# Designing a minibinder for a strand-and-loop surface of ribosomal protein uL24

The binder covered a stretch of strands and loops on uL24, a protein of the bacterial large ribosomal subunit. The surface mixed exposed hydrophobic side chains, including leucine, isoleucine and proline, with charged residues and accessible backbone.

Target sequence: MPTKAELKIKGQPKLRLRQGDQVVIIAGKDKGERGFIAKISPTENRAYVLKDNPENPDAPLPLNAVIKHKKARFQGEKSDRIRIPSPIHVSNLMLIDPESGEPTRVGKRKEAGKTVRFAKKSGKTLNDQPNIDKE

Starting sequence of the 82-residue helical binder: SYEERKELLREALNAIENGEKPSNFFKVLMKADDDGEISDEEFILAMLIVNGQLEGMSEDELRAMRDRALAELAAVEAAEAQ

All structures and changes in binding were computed, not measured. Each mutant was made from, and compared with, the best design so far, called the parent. Substitutions were always in the binder.

## Helix 2 and the nearby loops

The first mutant combined Asn24 to Phe and Gln53 to Leu, both in loops. Asn24 had grazed target Asp58, while Gln53 had rested on target Ile82 and hydrogen-bonded to the backbone of Arg83. As a result of the pair, predicted affinity was lost, and the parent stayed. No reliable binding arrangement emerged. Leucine cannot make that side-chain hydrogen bond, which may have mattered, though Phe24 could also have been responsible.

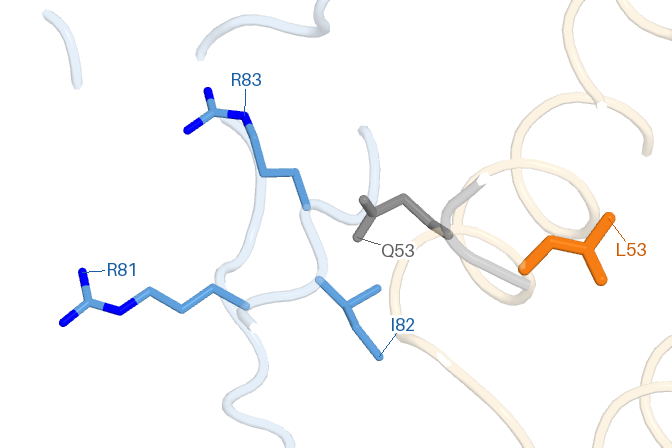
Gln53 to Leu on the parent's pose near target Arg81, Ile82 and Arg83, with the old side chain gray, the new one orange and target residues blue. Only one of the repeated predictions is pictured each time, with dashes for its possible hydrogen bonds; the discussion ignores those that don't recur across predictions.

Next came Asp33 to Asn in helix 2, where the aspartate had no steady contact. Relative to the parent, this mutant was predicted to bind far better, and it became the new parent. Asn33 hydrogen-bonded to target Gln19 and the backbone of Ala38, and lay against Lys39. Elsewhere, binder Phe26 reached target Phe36, Met30 met target Ala38, and Glu61 paired with target Lys70, while Ile38 and Phe43 gave up some packing. Asparagine matches aspartate in size but is neutral and can donate hydrogen bonds, which probably let helix 2 settle against the target.

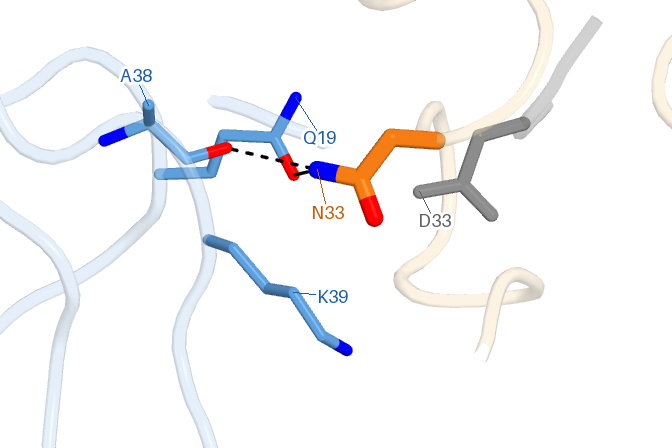
Asp33 to Asn beside target Gln19, Ala38 and Lys39.

Phe26 to Lys was then paired with Asp35 to Glu, both in helix 2. Phe26 had nestled against target Phe36, Leu50 and Pro60; Asp35 had no lasting partner. With these substitutions, the binder was expected to grip much worse, so neither was kept. The complex could not be modelled with confidence. A charged lysine seemed a poor replacement for a ring among hydrophobic neighbours, but its effect could not be separated from that of Glu35.

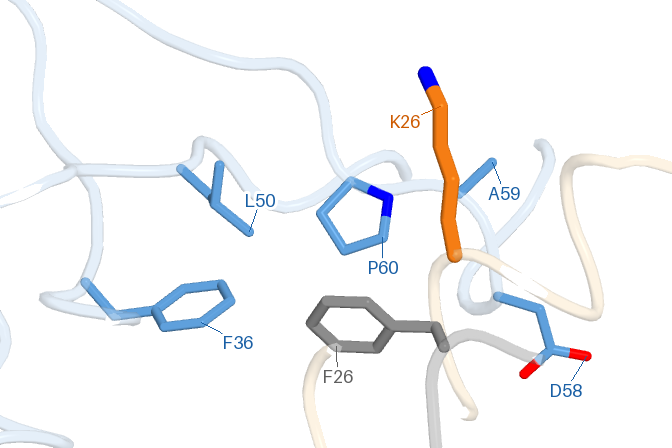
Phe26 to Lys on the parent's pose near target Phe36, Leu50 and Pro60.

## Helix 3 and the edges of the interface

In helix 3, Ile44 to Phe came with Val50 to Arg. Ile44 had touched target Pro85, and Val50 target Ala59. Predicted affinity fell sharply as a result, and the parent was retained. The mutant found no convincing placement. Both substitutions enlarged a compact hydrophobic side chain, so crowding at either site was plausible, as was the cost of arginine's charge.

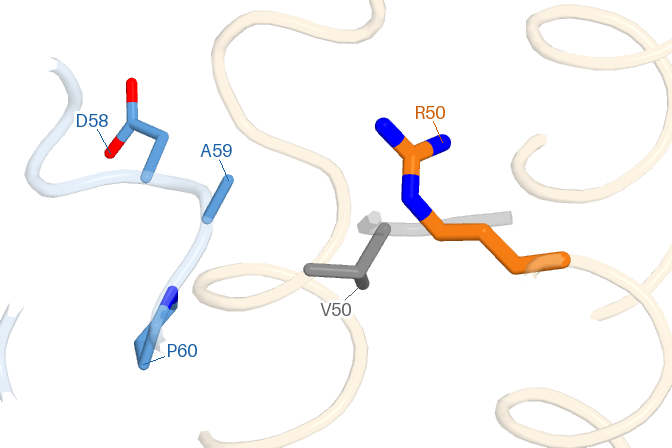
Val50 to Arg on the parent's pose near target Asp58, Ala59 and Pro60.

Glu55 to Lys reversed the charge of a loop residue that had no regular contact with the target. The mutant was predicted to bind about as well as the parent and was not carried forward. Lys55 only brushed target Glu77, and binder Asn24 gained a backbone hydrogen bond to target Asp58. The position was probably too exposed for its charge to matter much.

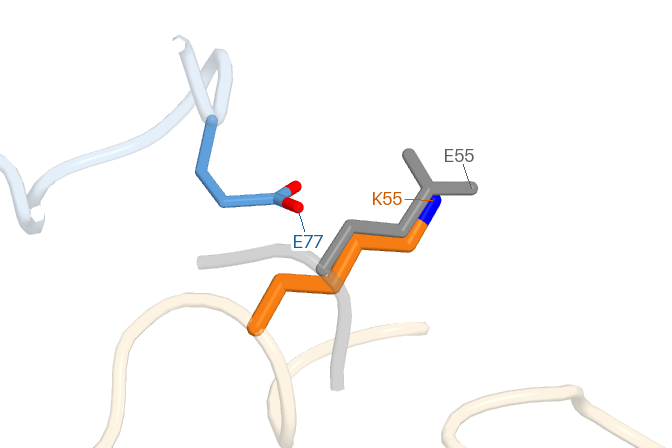
Glu55 to Lys near target Glu77.

Asp35 to Glu was then tried alone, lengthening a side chain that had not engaged the target. With it, the modelled grip was far weaker, and the parent stood. No dependable pose was found, and the contacts did not explain why. This substitution alone could have accounted for the earlier double mutant's result, leaving the cost of Lys26 unknown.

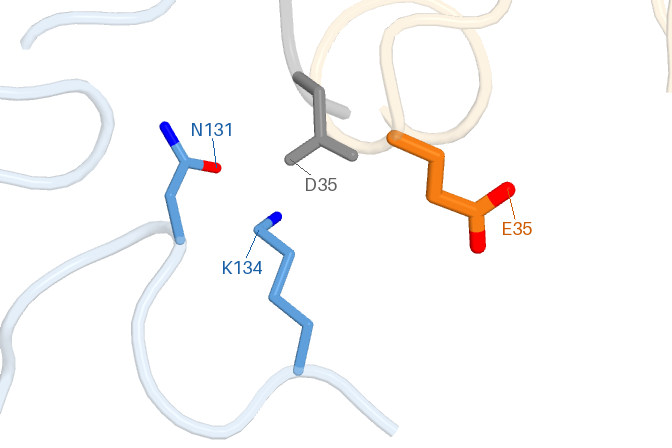
Asp35 to Glu on the parent's pose, with target Asn131 and Lys134.

## Around target Ala38, Lys39 and Pro60

Asn33 to Arg replaced the amide that bonded to target Gln19 and the Ala38 backbone and lay against Lys39. The result was a large loss of predicted affinity, so Asn33 stayed. The mutant had no trustworthy docked position. Arginine can donate hydrogen bonds too, but it was probably too long for this spot, and it brought positive charge close to target Lys39.

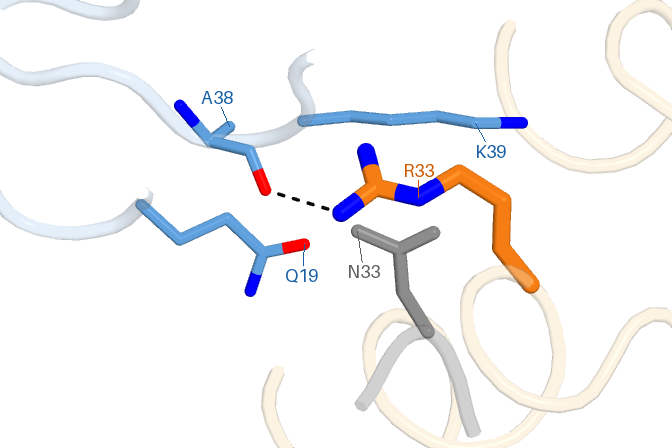
Arg in place of Asn33, with target Gln19, Ala38 and Lys39.

Another mutant joined Met30 to Glu with Asp40 to Tyr. Met30 had leaned on target Ala38. Asp40, in helix 3, had formed a salt bridge with target Lys39 and both touched and hydrogen-bonded to Tyr48, despite the like charge of Glu44 nearby. Relative to the parent, the mutant was expected to bind much worse and was dropped. Its placement was uncertain. Putting charge on a hydrophobic contact or removing the salt bridge could each have done the damage.

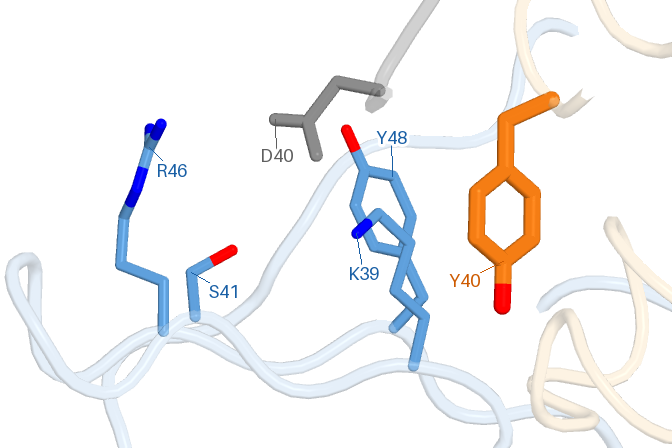
Asp40 to Tyr on the parent's pose near target Lys39, Ser41, Arg46 and Tyr48.

Asn51 to Gln and Gln53 to Glu changed neighbouring amides. Asn51, in helix 3, had hydrogen-bonded to the backbone of target Pro60; Gln53 had contacted target Ile82 and the Arg83 backbone. With both, the binder was predicted to hold on far less well, and the parent remained. The pose shifted: Gln51 lay against target Arg83 and bonded to its backbone, Glu53 lost steady contact, and Met30 gained a backbone hydrogen bond to target Gln19. The new contacts apparently did not replace the original ones.

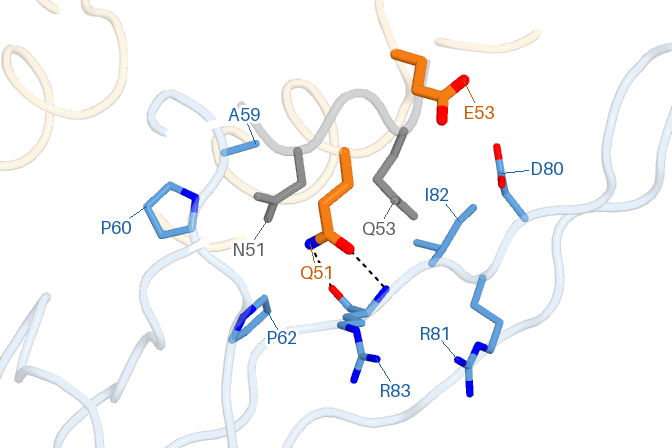
Asn51 to Gln and Gln53 to Glu, with target Pro60, Ile82 and Arg83.

Asn33 to Trp returned to the residue bridging target Gln19 and Ala38 beside Lys39. Computed affinity dropped steeply, and the parent was kept. No credible complex came out. Together with aspartate and arginine, the bulky tryptophan suggested that this site needed a small, neutral hydrogen-bond donor.

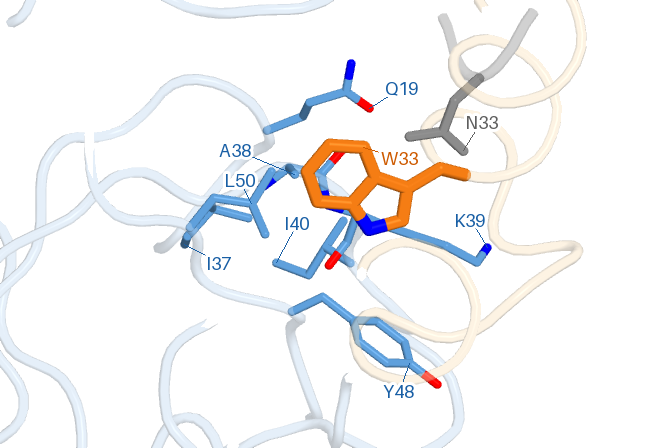
Asn33 to Trp on the parent's pose near target Gln19, Ala38 and Lys39.

## The loop beside target Ile82 and the end of helix 2

Glu4 to Tyr, in helix 1, was combined with Gly56 to Lys, in the loop after helix 3. Glu4 had no steady contact, and Gly56 had made a backbone hydrogen bond to target Lys70. This mutant was predicted to bind better than the parent and took its place, carrying both substitutions forward. Lys56 lay along target Asp80 and Ile82, formed a salt bridge with Asp80, and hydrogen-bonded to the Arg81 backbone. The bond from position 56 to target Lys70 disappeared, as did Glu61's salt bridge to that lysine. Tyr4 stayed clear of the target, making Lys56, with its greasy stem and charged tip, the likelier contributor, though neither was tested alone.

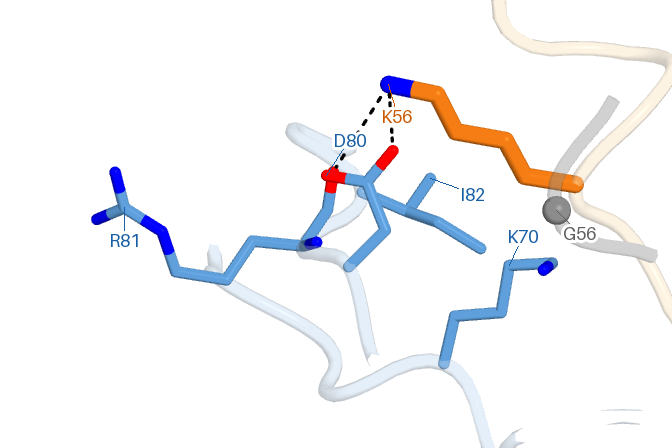
Gly56 to Lys, with the earlier binder laid onto the new pose, near target Lys70, Asp80, Arg81 and Ile82.

Asp35 to Ile put a branched hydrophobic residue at a position that still had no steady partner. With it, the expected grip was much worse, and Asp35 was retained. Ile35 made no lasting contact either, but the pose shifted. Binder Asn33 lost its bonds to target Gln19 and Ala38, and Asp34 lost its own to Gln19. Since glutamate had also fared badly, Asp35 may have shaped the end of helix 2 and so positioned its neighbours.

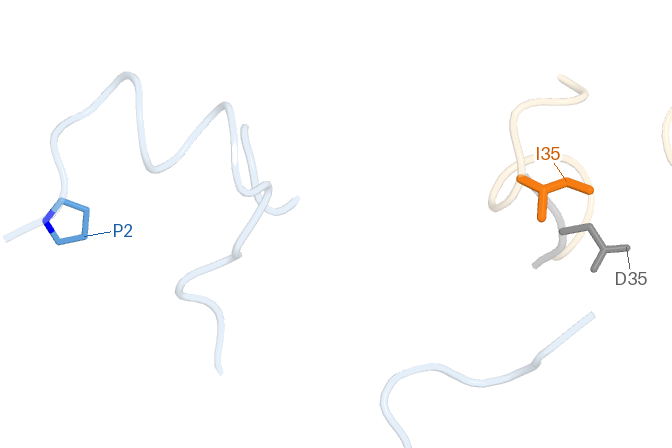
Asp35 to Ile, with target Pro2.

## The target-facing sides of helices 2 and 3

Asn51 to Asp altered the side chain that bonded to the backbone of target Pro60. As a result, much predicted affinity was lost, and the parent stayed. Asp51 formed a salt bridge with target Arg83 instead. Proline's backbone offers only an acceptor, and aspartate has no hydrogen to donate, so the new charge pair probably could not make up for the missing bond.

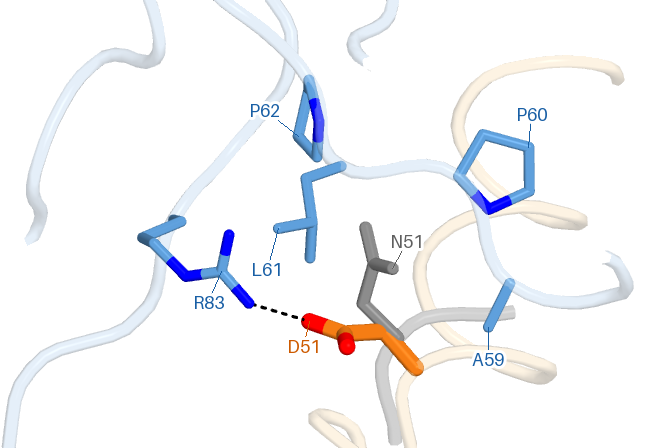
Asn51 to Asp near target Pro60 and Arg83.

Met30 to Leu was tested with Glu37 to Gln. Met30 had rested on target Ala38, while Glu37, in a loop, had no consistent contact. Relative to the parent, the pair was predicted to bind far worse and was discarded. Leu30 scarcely reached Ala38, and Gln37 found no partner. Branched leucine may have lacked methionine's reach and flexibility, although an indirect effect of Gln37 remained possible.

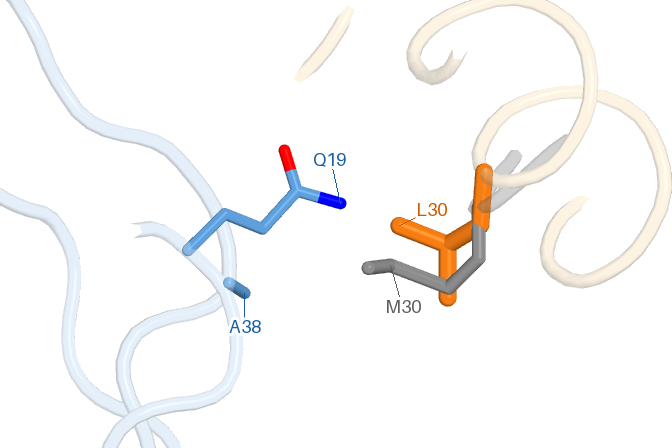
Met30 to Leu near target Gln19 and Ala38.

Asn33 to Pro came with Gln53 to Val. Asn33 had bonded to target Gln19 and Ala38, and Gln53 had lain against target Ile82 and Arg83, bonding to the latter's backbone. With these substitutions, the modelled grip weakened greatly, so the parent was unchanged. No pose could be assigned reliably. Neither new side chain can hydrogen-bond, and proline may also have distorted helix 2.

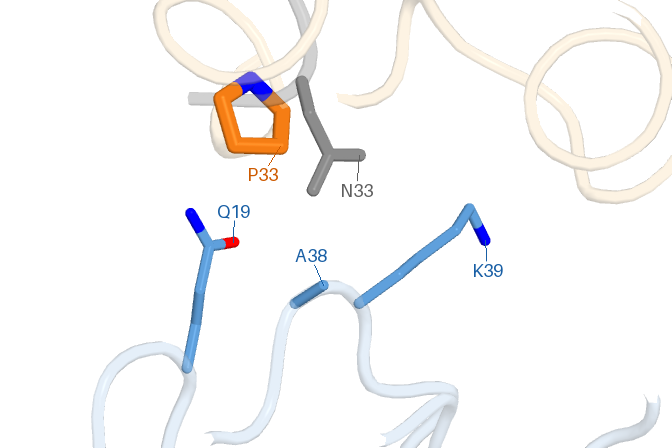
Asn33 to Pro on the parent's pose near target Gln19, Ala38 and Lys39.

Glu37 to Lys was paired with Asn51 to Ile. Glu37 had no steady partner, whereas Asn51 had held the backbone of target Pro60. The outcome was a large fall in predicted affinity, and neither substitution was kept. The binding arrangement was again uncertain. Isoleucine could not supply the hydrogen bond, consistent with the other changes at position 51, but the charge reversal may have contributed.

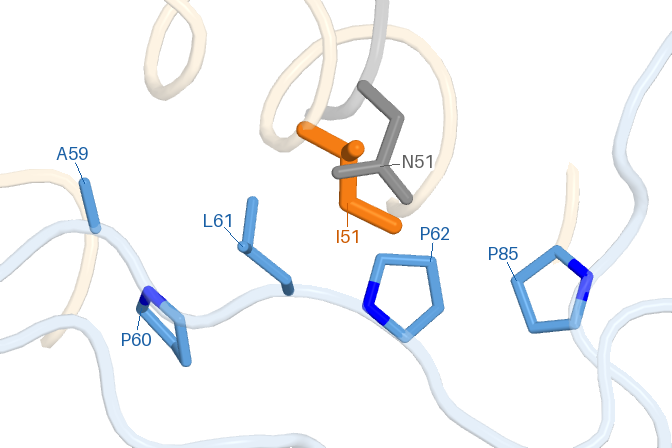
Asn51 to Ile on the parent's pose near target Ala59, Pro60 and Pro85.

## The whole interface

The best design carried Glu4 to Tyr, Asp33 to Asn and Gly56 to Lys. It was predicted to bind far better than the start, with a confidently modelled interface.

Final sequence: SYEYRKELLREALNAIENGEKPSNFFKVLMKANDDGEISDEEFILAMLIVNGQLEKMSEDELRAMRDRALAELAAVEAAEAQ

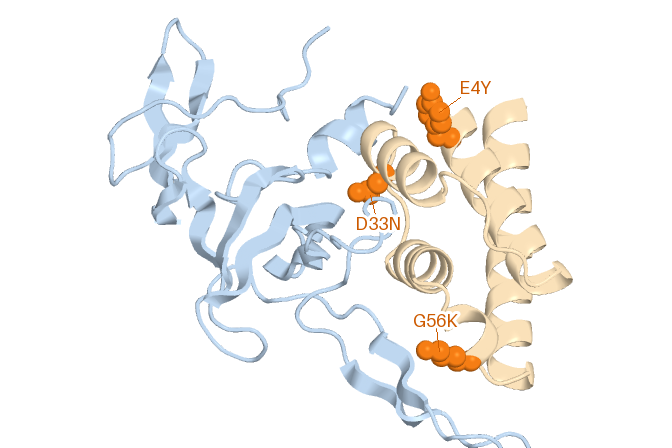
The final complex, with the target pale blue, the binder pale orange and side chains that differ from the start as orange spheres.

The predictions favored short, neutral amides aimed at exposed target backbone: binder Asn33 at Ala38 and the neighbouring Gln19, and Asn51 at Pro60. Both had direct support from single substitutions. Gln53 played a similar part at target Arg83 but was only ever changed in pairs.

The favored design also kept a hydrophobic face, with binder Phe26, Met30, Phe43, Ile44, Met47, Val50 and Met57 spread across target Phe36, Ala38, Tyr48, Leu50, Ala59, Pro60, Ile82 and Pro85. None of these was tested alone. Complementary charges completed it: binder Asp40 with target Lys39, Lys56 with Asp80, and Glu61 with Lys68.

The predictions argued against bulk or charge at position 33, trading Asn51's backbone bond for a salt bridge, and, less directly, putting charges on the hydrophobic face. They also favored keeping Asp35, which seemed to matter even without a steady contact of its own.